# Substitutions in a minibinder against a Chloroflexota DUF664 protein

The surface covered by this binder is a patch of helices and adjoining loops on a DUF664 domain-containing protein from a Chloroflexota bacterium, where nonpolar side chains lie among charged ones. The binder was a helical miniprotein of 75 residues.

Target sequence: MMSSLSTIKTLFEYNCWANRRMLAACAGLTVEEWSREVNQSWGSVHKLLTHMFAAETVWLARWMGTSPKALRQAADFPTYGDLVRAWEGLNAETELFIAGCDEKALKREVAYTNTKGETRTFPLGQLMLHVANHATHHRGELAAMLSSFGVDHPEDDLLWYLRELKEGK

Starting binder: SPLLELIREQVKWAKENVGKFLGDEEFRKEVGKEIEIILNTDVDEVKDDEEKLFEYIRALVKLGFAIQQAIEEHQ

The predicted pose of the binder on its target:
Amino acid sequence: MMSSLSTIKTLFEYNCWANRRMLAACAGLTVEEWSREVNQSWGSVHKLLTHMFAAETVWLARWMGTSPKALRQAADFPTYGDLVRAWEGLNAETELFIAGCDEKALKREVAYTNTKGETRTFPLGQLMLHVANHATHHRGELAAMLSSFGVDHPEDDLLWYLRELKEGK
Amino acid sequence: SPLLELIREQVKWAKENVGKFLGDEEFRKEVGKEIEIILNTDVDEVKDDEEKLFEYIRALVKLGFAIQQAIEEHQ
Repeated sequence: MMSSLSTIKTLFEYNCWANRRMLAACAGLTVEEWSREVNQSWGSVHKLLTHMFAAETVWLARWMGTSPKALRQAADFPTYGDLVRAWEGLNAETELFIAGCDEKALKREVAYTNTKGETRTFPLGQLMLHVANHATHHRGELAAMLSSFGVDHPEDDLLWYLRELKEGK
Repeated sequence: SPLLELIREQVKWAKENVGKFLGDEEFRKEVGKEIEIILNTDVDEVKDDEEKLFEYIRALVKLGFAIQQAIEEHQ
């Protein structure tokens, strides 16, 4: 029987893997495609990717016991290369944090203050589930944008990741 | 241990880079406690206490995050 610890760690490791694959799929975008406003939601690939990065940055900070007041913006990461470098750092720190988690850590109540100044408290494991699930939503939005440009994107579903684990990568 | 190796690599990186920002008052205000922990405590001192090890890892991640942000801002 798979433990809650193993399940949550696998899901969040998948999240990091999937984010890397989708970010890599954007490497060949022209400057115009990167910045092209394609919808009223997140607007462009640049804005959407920056939001995905910024949101996970804020969540890691909250798990560290800090509560950032604002999300970093697309202007803070003008180029694809800027965002890739920042996201590589985020992934390294996130992977270290996850590797250090045990069953007790997942049950810790994490208190944080949202951007509206409201205090919320949830077990760490539930927040990890939330973050991974929300990121999957955004990767779907990204895939739709890339498809509208005629740009191929990789298979990034959880089942593809689980297959790679089973096959030893 | 793979976890301990990962911790040691990250501590080495943090020690190599933190000195560039010790003169920055805002940096010290943000992570001064974490700097003190990481510079003054070897992971071997806490590795057998799950709670202390987790708190060590949290301090290390917070420090590493601040260093990366500071590097980006000084570019």

In the starting model, helix 3 of the binder supplied most of the interface. Its I57, L60 and V61 gathered around target L96, as did L6 and Q10 from helix 1. Toward either end of helix 3, binder F54 rested on target G100 and binder E72 paired with target R72.

A script chose the substitutions, applying each set to the incumbent, the best design up to that point. All structures and binding outcomes here are predictions, with no experimental measurements behind them.

## Round 1: F to Y at position 54, Q to K at position 68

The predicted effect of this pair was positive, and it was carried forward. Binder Q68 had rested on target G89, whereas K68 formed a salt bridge with target E93. Binder Y54 kept the contact with target G100 and added D102. Charge pairing plausibly helped, but the whole binder also shifted and its Q10 lost a hydrogen bond to target E93, so neither substitution can take sole credit.

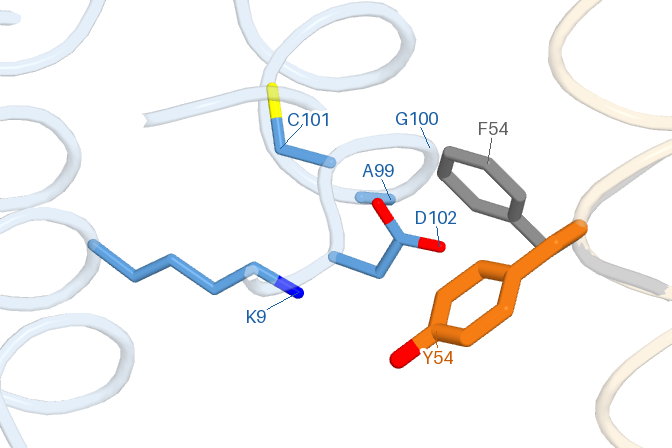
F to Y at position 54 near target G100 and D102, with the old binder laid onto the new pose (old side chain gray, new orange, target residues blue). Here and below, any dashes link polar atoms that lie close in one sampled model; the text goes by what most predictions agree on, which may be fewer bonds.

## Round 2: S to D at position 1, Y to K at position 54

Predicted binding was stronger with these substitutions, and both were kept. Binder position 1 had no steady partner before or after. Binder K54 stayed on target G100 and hydrogen-bonded to the backbone of C101, which may have outweighed its closeness to the like charge of target K9.

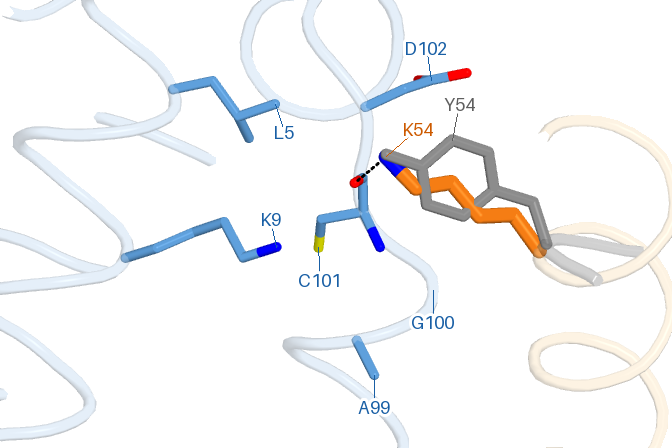
Y to K at position 54, beside target K9, G100 and C101.

## Round 3: L to Y at position 6, E to Q at position 72

The calculation strongly disfavored this pair, and the incumbent stayed. Binder L6 had lain against target L96, and binder E72 had paired with target R72. The variant could not be placed reliably, so crowding by the ring and loss of the charge are only possible explanations.

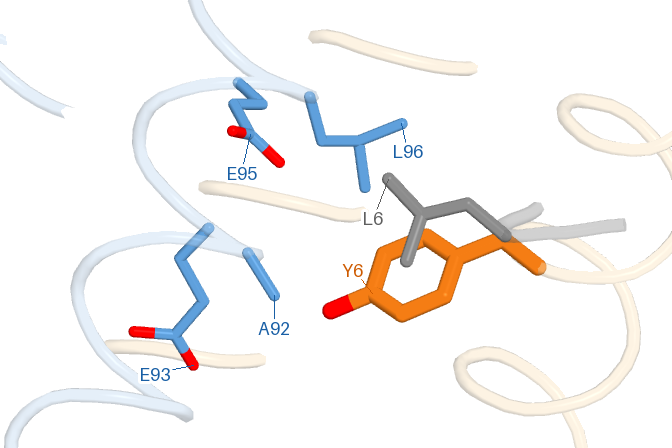
L to Y at position 6, near target E95 and L96.

## Round 4: L to Y at position 3, K to V at position 54

This variant was expected to be a much weaker binder and was dropped. Binder Y3 met target A99 as the leucine had. Binder V54 retained target G100 but lost C101, having no side-chain donor for that backbone hydrogen bond. These modest changes do not fully explain so large a decline.

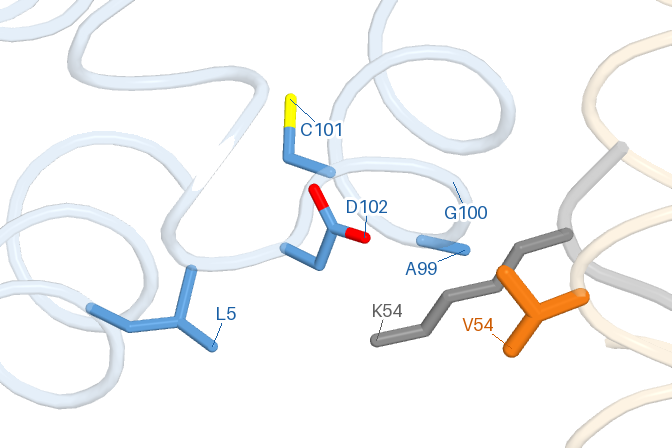
K to V at position 54, beside target G100 and C101.

## Round 5: R to F at position 58, E to F at position 72

The two phenylalanines were favored by the calculation and entered the incumbent. Binder R58 had hydrogen-bonded to the backbone of target G100; F58 instead covered target F97, G100 and C101. Binder position 72 gave up its salt bridge to lie against target A70, R72 and D76. Broader packing probably repaid the lost polar contacts, since an aromatic ring can suit both a nonpolar patch and the flat face of an arginine. Meanwhile, binder K54 left target C101 for a salt bridge with D102.

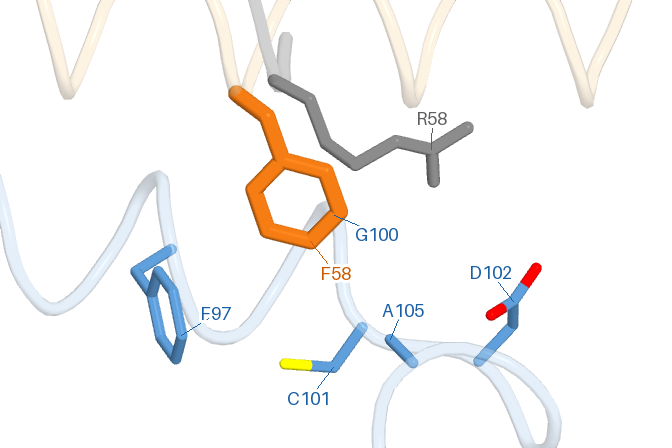
R to F at position 58, among target F97, G100 and C101.

## Round 6: V to W at position 61, F to D at position 72

Here the predicted effect was strongly negative, and neither substitution survived. No dependable pose emerged. Binder V61 had nestled against target M64 and L96, where tryptophan may not fit, while aspartate would replace the ring of binder F72 with a negative charge near target D76.

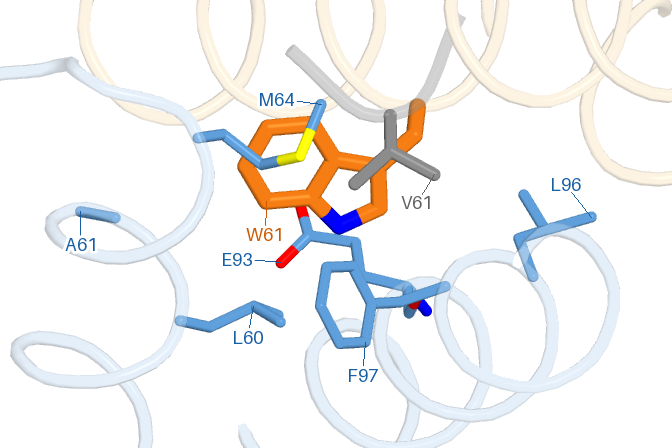
V to W at position 61, with target M64, L96 and F97.

## Round 7: I to L at position 7, Q to M at position 69

Predicted binding was weaker for this pair, leaving the incumbent in place. Binder L7 made fuller contact with target L96 than I7 had. However, binder Q69 had touched target P68 and hydrogen-bonded to target R72 and the A70 backbone, whereas M69 only grazed target T57 and R72. That site appears to prefer an amide, which can both donate and accept hydrogen bonds.

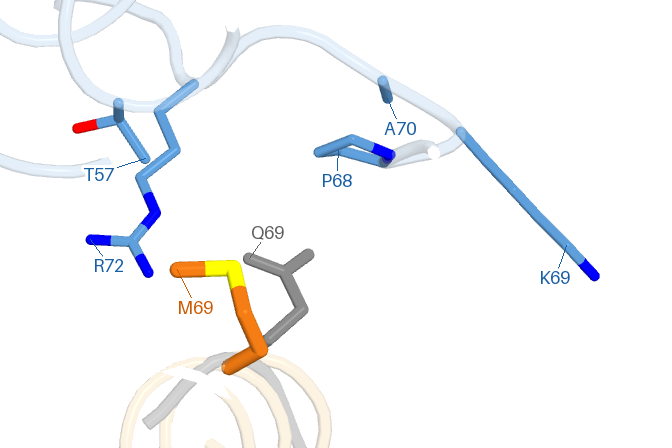
Q to M at position 69, near target P68, A70 and R72.

## Round 8: E to D at position 51, V to F at position 61

These substitutions were heavily disfavored by the calculation and were discarded. Binder E51 had no stable target contact, while binder V61 had sat against target M64 and L96. Suspicion therefore falls on the bulk of the ring, although there was no trustworthy pose to inspect.

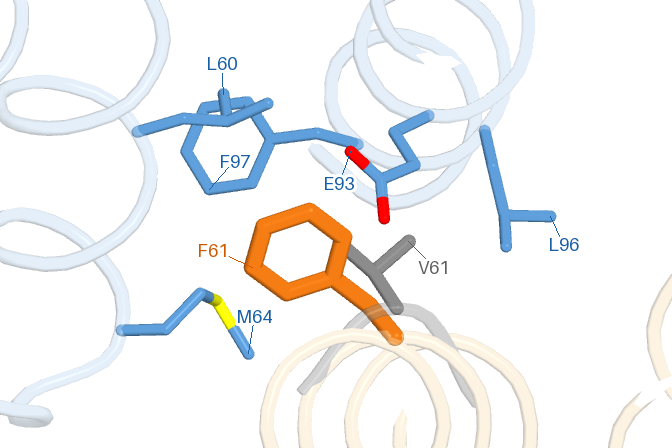
V to F at position 61, with target M64, L96 and F97.

## Round 9: F to D at position 65, Q to L at position 69

The resulting design was expected to be a weaker binder and was set aside. Binder F65 had covered target T57, L60, A61 and E93. Of that packing, D65 kept only A61; it gained a hydrogen bond to target T66 but brought its charge close to target E93. Binder L69 still touched target P68, without the glutamine's hydrogen bonds. Either change could have been costly.

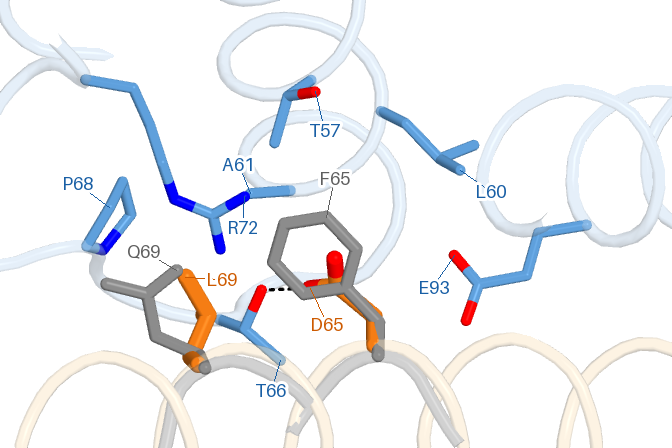
F to D at position 65 and Q to L at position 69, near target T66, P68 and E93.

## Round 10: L to D at position 60, V to W at position 61

Predicted binding was far weaker, so the incumbent stood. Binder L60 and V61 had both leaned on target L96, and the variant had no convincing placement. A carboxylate and a bulky indole were presumably both hard to accommodate against that nonpolar surface.

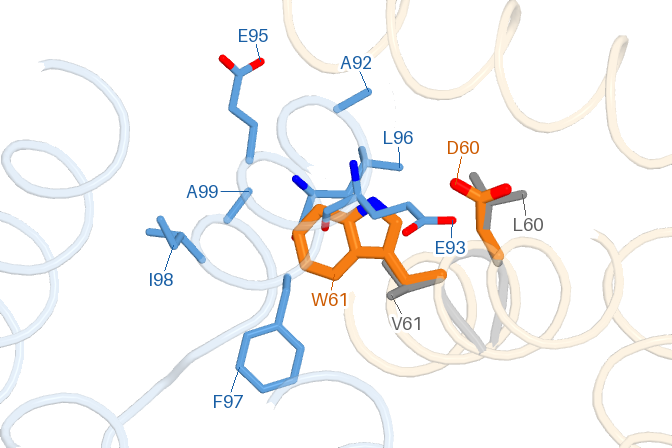
L to D at position 60 and V to W at position 61, laid onto the earlier pose near target L96 and F97.

## Round 11: F to L at position 65

This single substitution had a large positive predicted effect and gave a new incumbent. Binder L65 kept target L60 and E93, gave up T57, A61 and a backbone hydrogen bond to E93, and reached target M64. Elsewhere, binder Q10 gained target A92, binder F72 gained target L71, and binder E30 hydrogen-bonded to the backbone of target S67. The smaller, still nonpolar side chain probably let the surfaces settle together better.

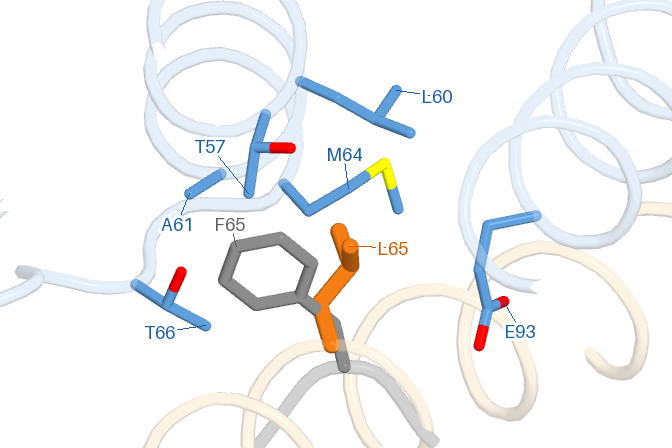
F to L at position 65, among target L60, M64 and E93.

## Round 12: Q to F at position 10, E to N at position 73

The calculation sharply disfavored the pair, which was not retained. At binder position 10, the ring kept target L96 but exchanged A92 for E93. Binder E73 had hydrogen-bonded to the backbone of target K69 and A70, whereas the shorter N73 made no lasting contact. Both the released loop and a ring against an acidic side chain may have contributed.

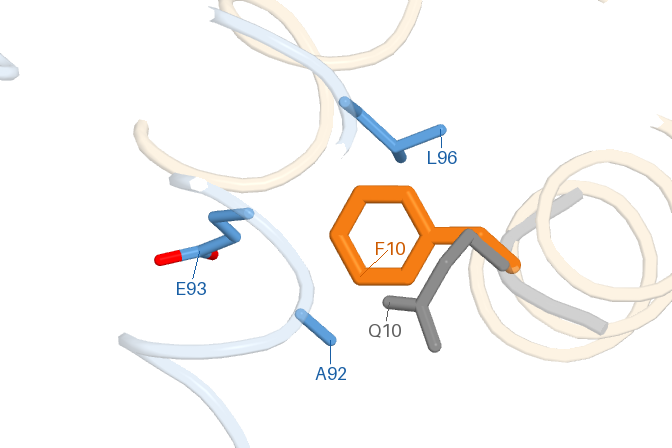
Q to F at position 10, beside target A92, E93 and L96.

## Round 13: E to R at position 30, E to D at position 73

Predicted binding was essentially unchanged, and the incumbent remained. Binder R30 stayed on target T66 without the hydrogen bond to S67. Binder D73 only brushed target K69, and binder E26 lost its salt bridge to that lysine. These polar contacts were perhaps dispensable, or offset in some way the contacts do not reveal.

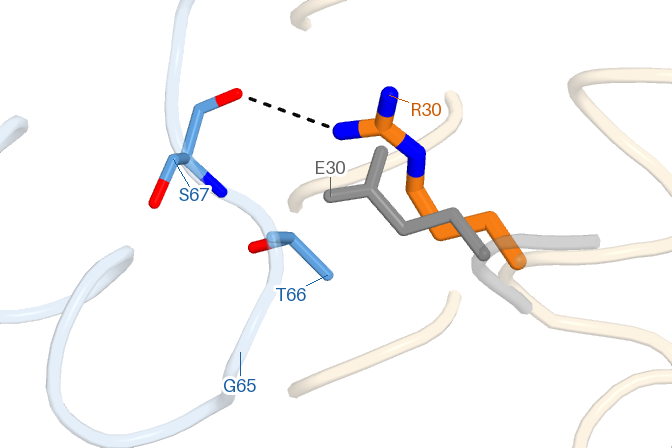
E to R at position 30, beside target T66 and S67.

## Round 14: F to I at position 58, L to Y at position 60

A much weaker binder was expected from this pair, and it was rejected. Binder F58 had by now spanned target M64, F97, G100, C101 and A105; I58 held none of them. Binder position 60 moved from target L96 to E93 as the pose shifted. Losing the ring's broad footprint is a plausible cause, though the tyrosine may share responsibility.

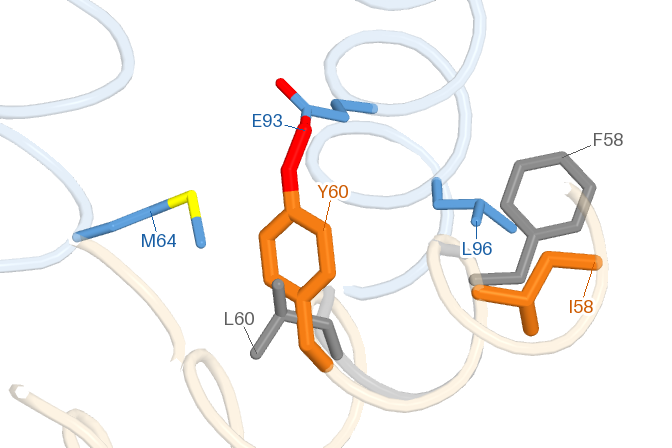
F to I at position 58 and L to Y at position 60, with the old binder laid onto the new pose near target M64, E93 and L96.

## Round 15: K to E at position 62, E to L at position 73

The predicted effect was strongly negative, and the incumbent was kept. Binder K62 had stretched across target M64 and T66, but the shorter E62 reached only T66. Binder L73 touched target K69 without the backbone hydrogen bonds, and binder E30 lost target T66 and S67. Since round 13 tolerated similar losses at position 73, the lysine may have mattered more, though it was not tested alone.

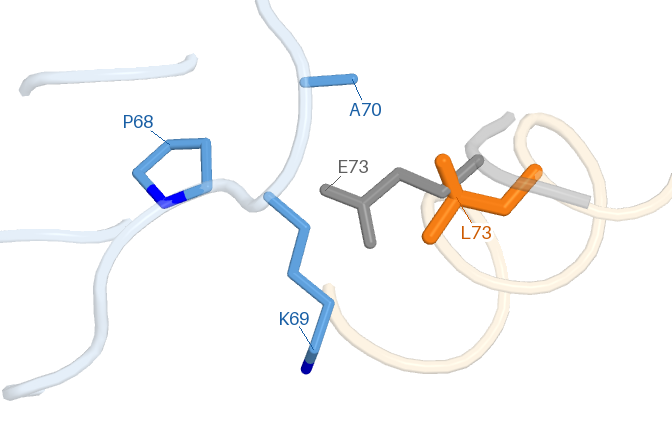
E to L at position 73, beside target K69 and A70.

## Round 16: V to Y at position 61

Tyrosine alone made predicted binding far weaker and was not adopted. Binder V61 had fitted among target M64, L96 and F97, and the variant could not be positioned with confidence. This isolated change agreed with the tryptophan and phenylalanine variants, suggesting too little room for an aromatic ring.

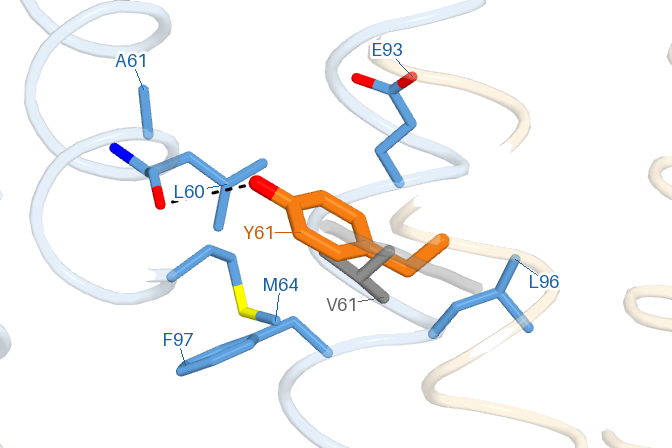
V to Y at position 61, with target M64, L96 and F97.

## Round 17: K to I at position 54, G to V at position 64

The predicted effect was about neutral, so neither substitution was taken up. Binder I54 kept target G100 and D102 without the salt bridge, while binder V64 pressed on target E93, which glycine had scarcely reached. Gains and losses may have cancelled, or the salt bridge may have been worth little.

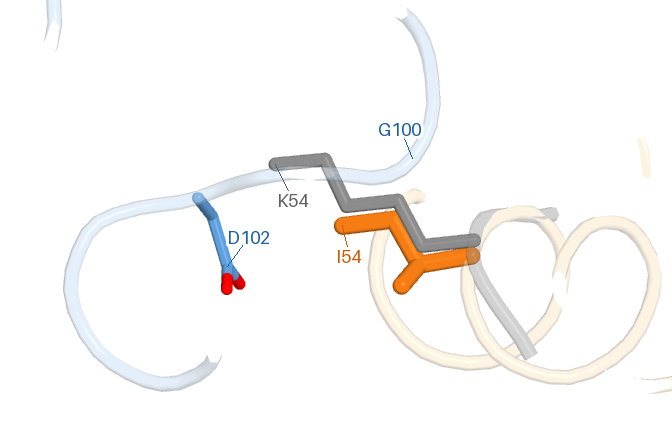
K to I at position 54, beside target G100 and D102.

## The resulting design and what the target wants

The best design came from round 11 and was expected to be a much stronger binder than the start, with a confidently modelled interface. It carried D1, K54, F58, L65, K68 and F72.

Final binder: DPLLELIREQVKWAKENVGKFLGDEEFRKEVGKEIEIILNTDVDEVKDDEEKLKEYIFALVKLGLAIKQAIFEHQ

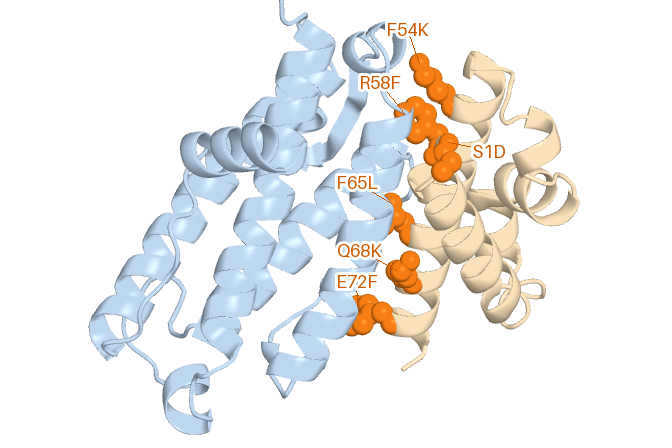
The whole final complex, with the target pale blue, the binder pale orange and side chains that differ from the start as orange spheres.

The predictions favor a binder helix that lays compact nonpolar side chains on target L60, M64, L96 and F97. The clearest evidence, from single substitutions, supports valine over tyrosine at binder position 61 and leucine over phenylalanine at 65. Binder L6, I57 and L60 complete the packing around target L96.

On either side, the paired substitutions suggest phenylalanines at binder positions 58 and 72, a lysine at 68 facing target E93, a long side chain at 62, and a hydrogen-bonding glutamine at 69. Binder positions 30, 54 and 73 tolerated some changes, so their polar contacts appear more negotiable. Above all, the predictions favor keeping aromatic rings out of binder position 61 and, less certainly, avoiding acidic residues at binder positions 60, 62 and 65.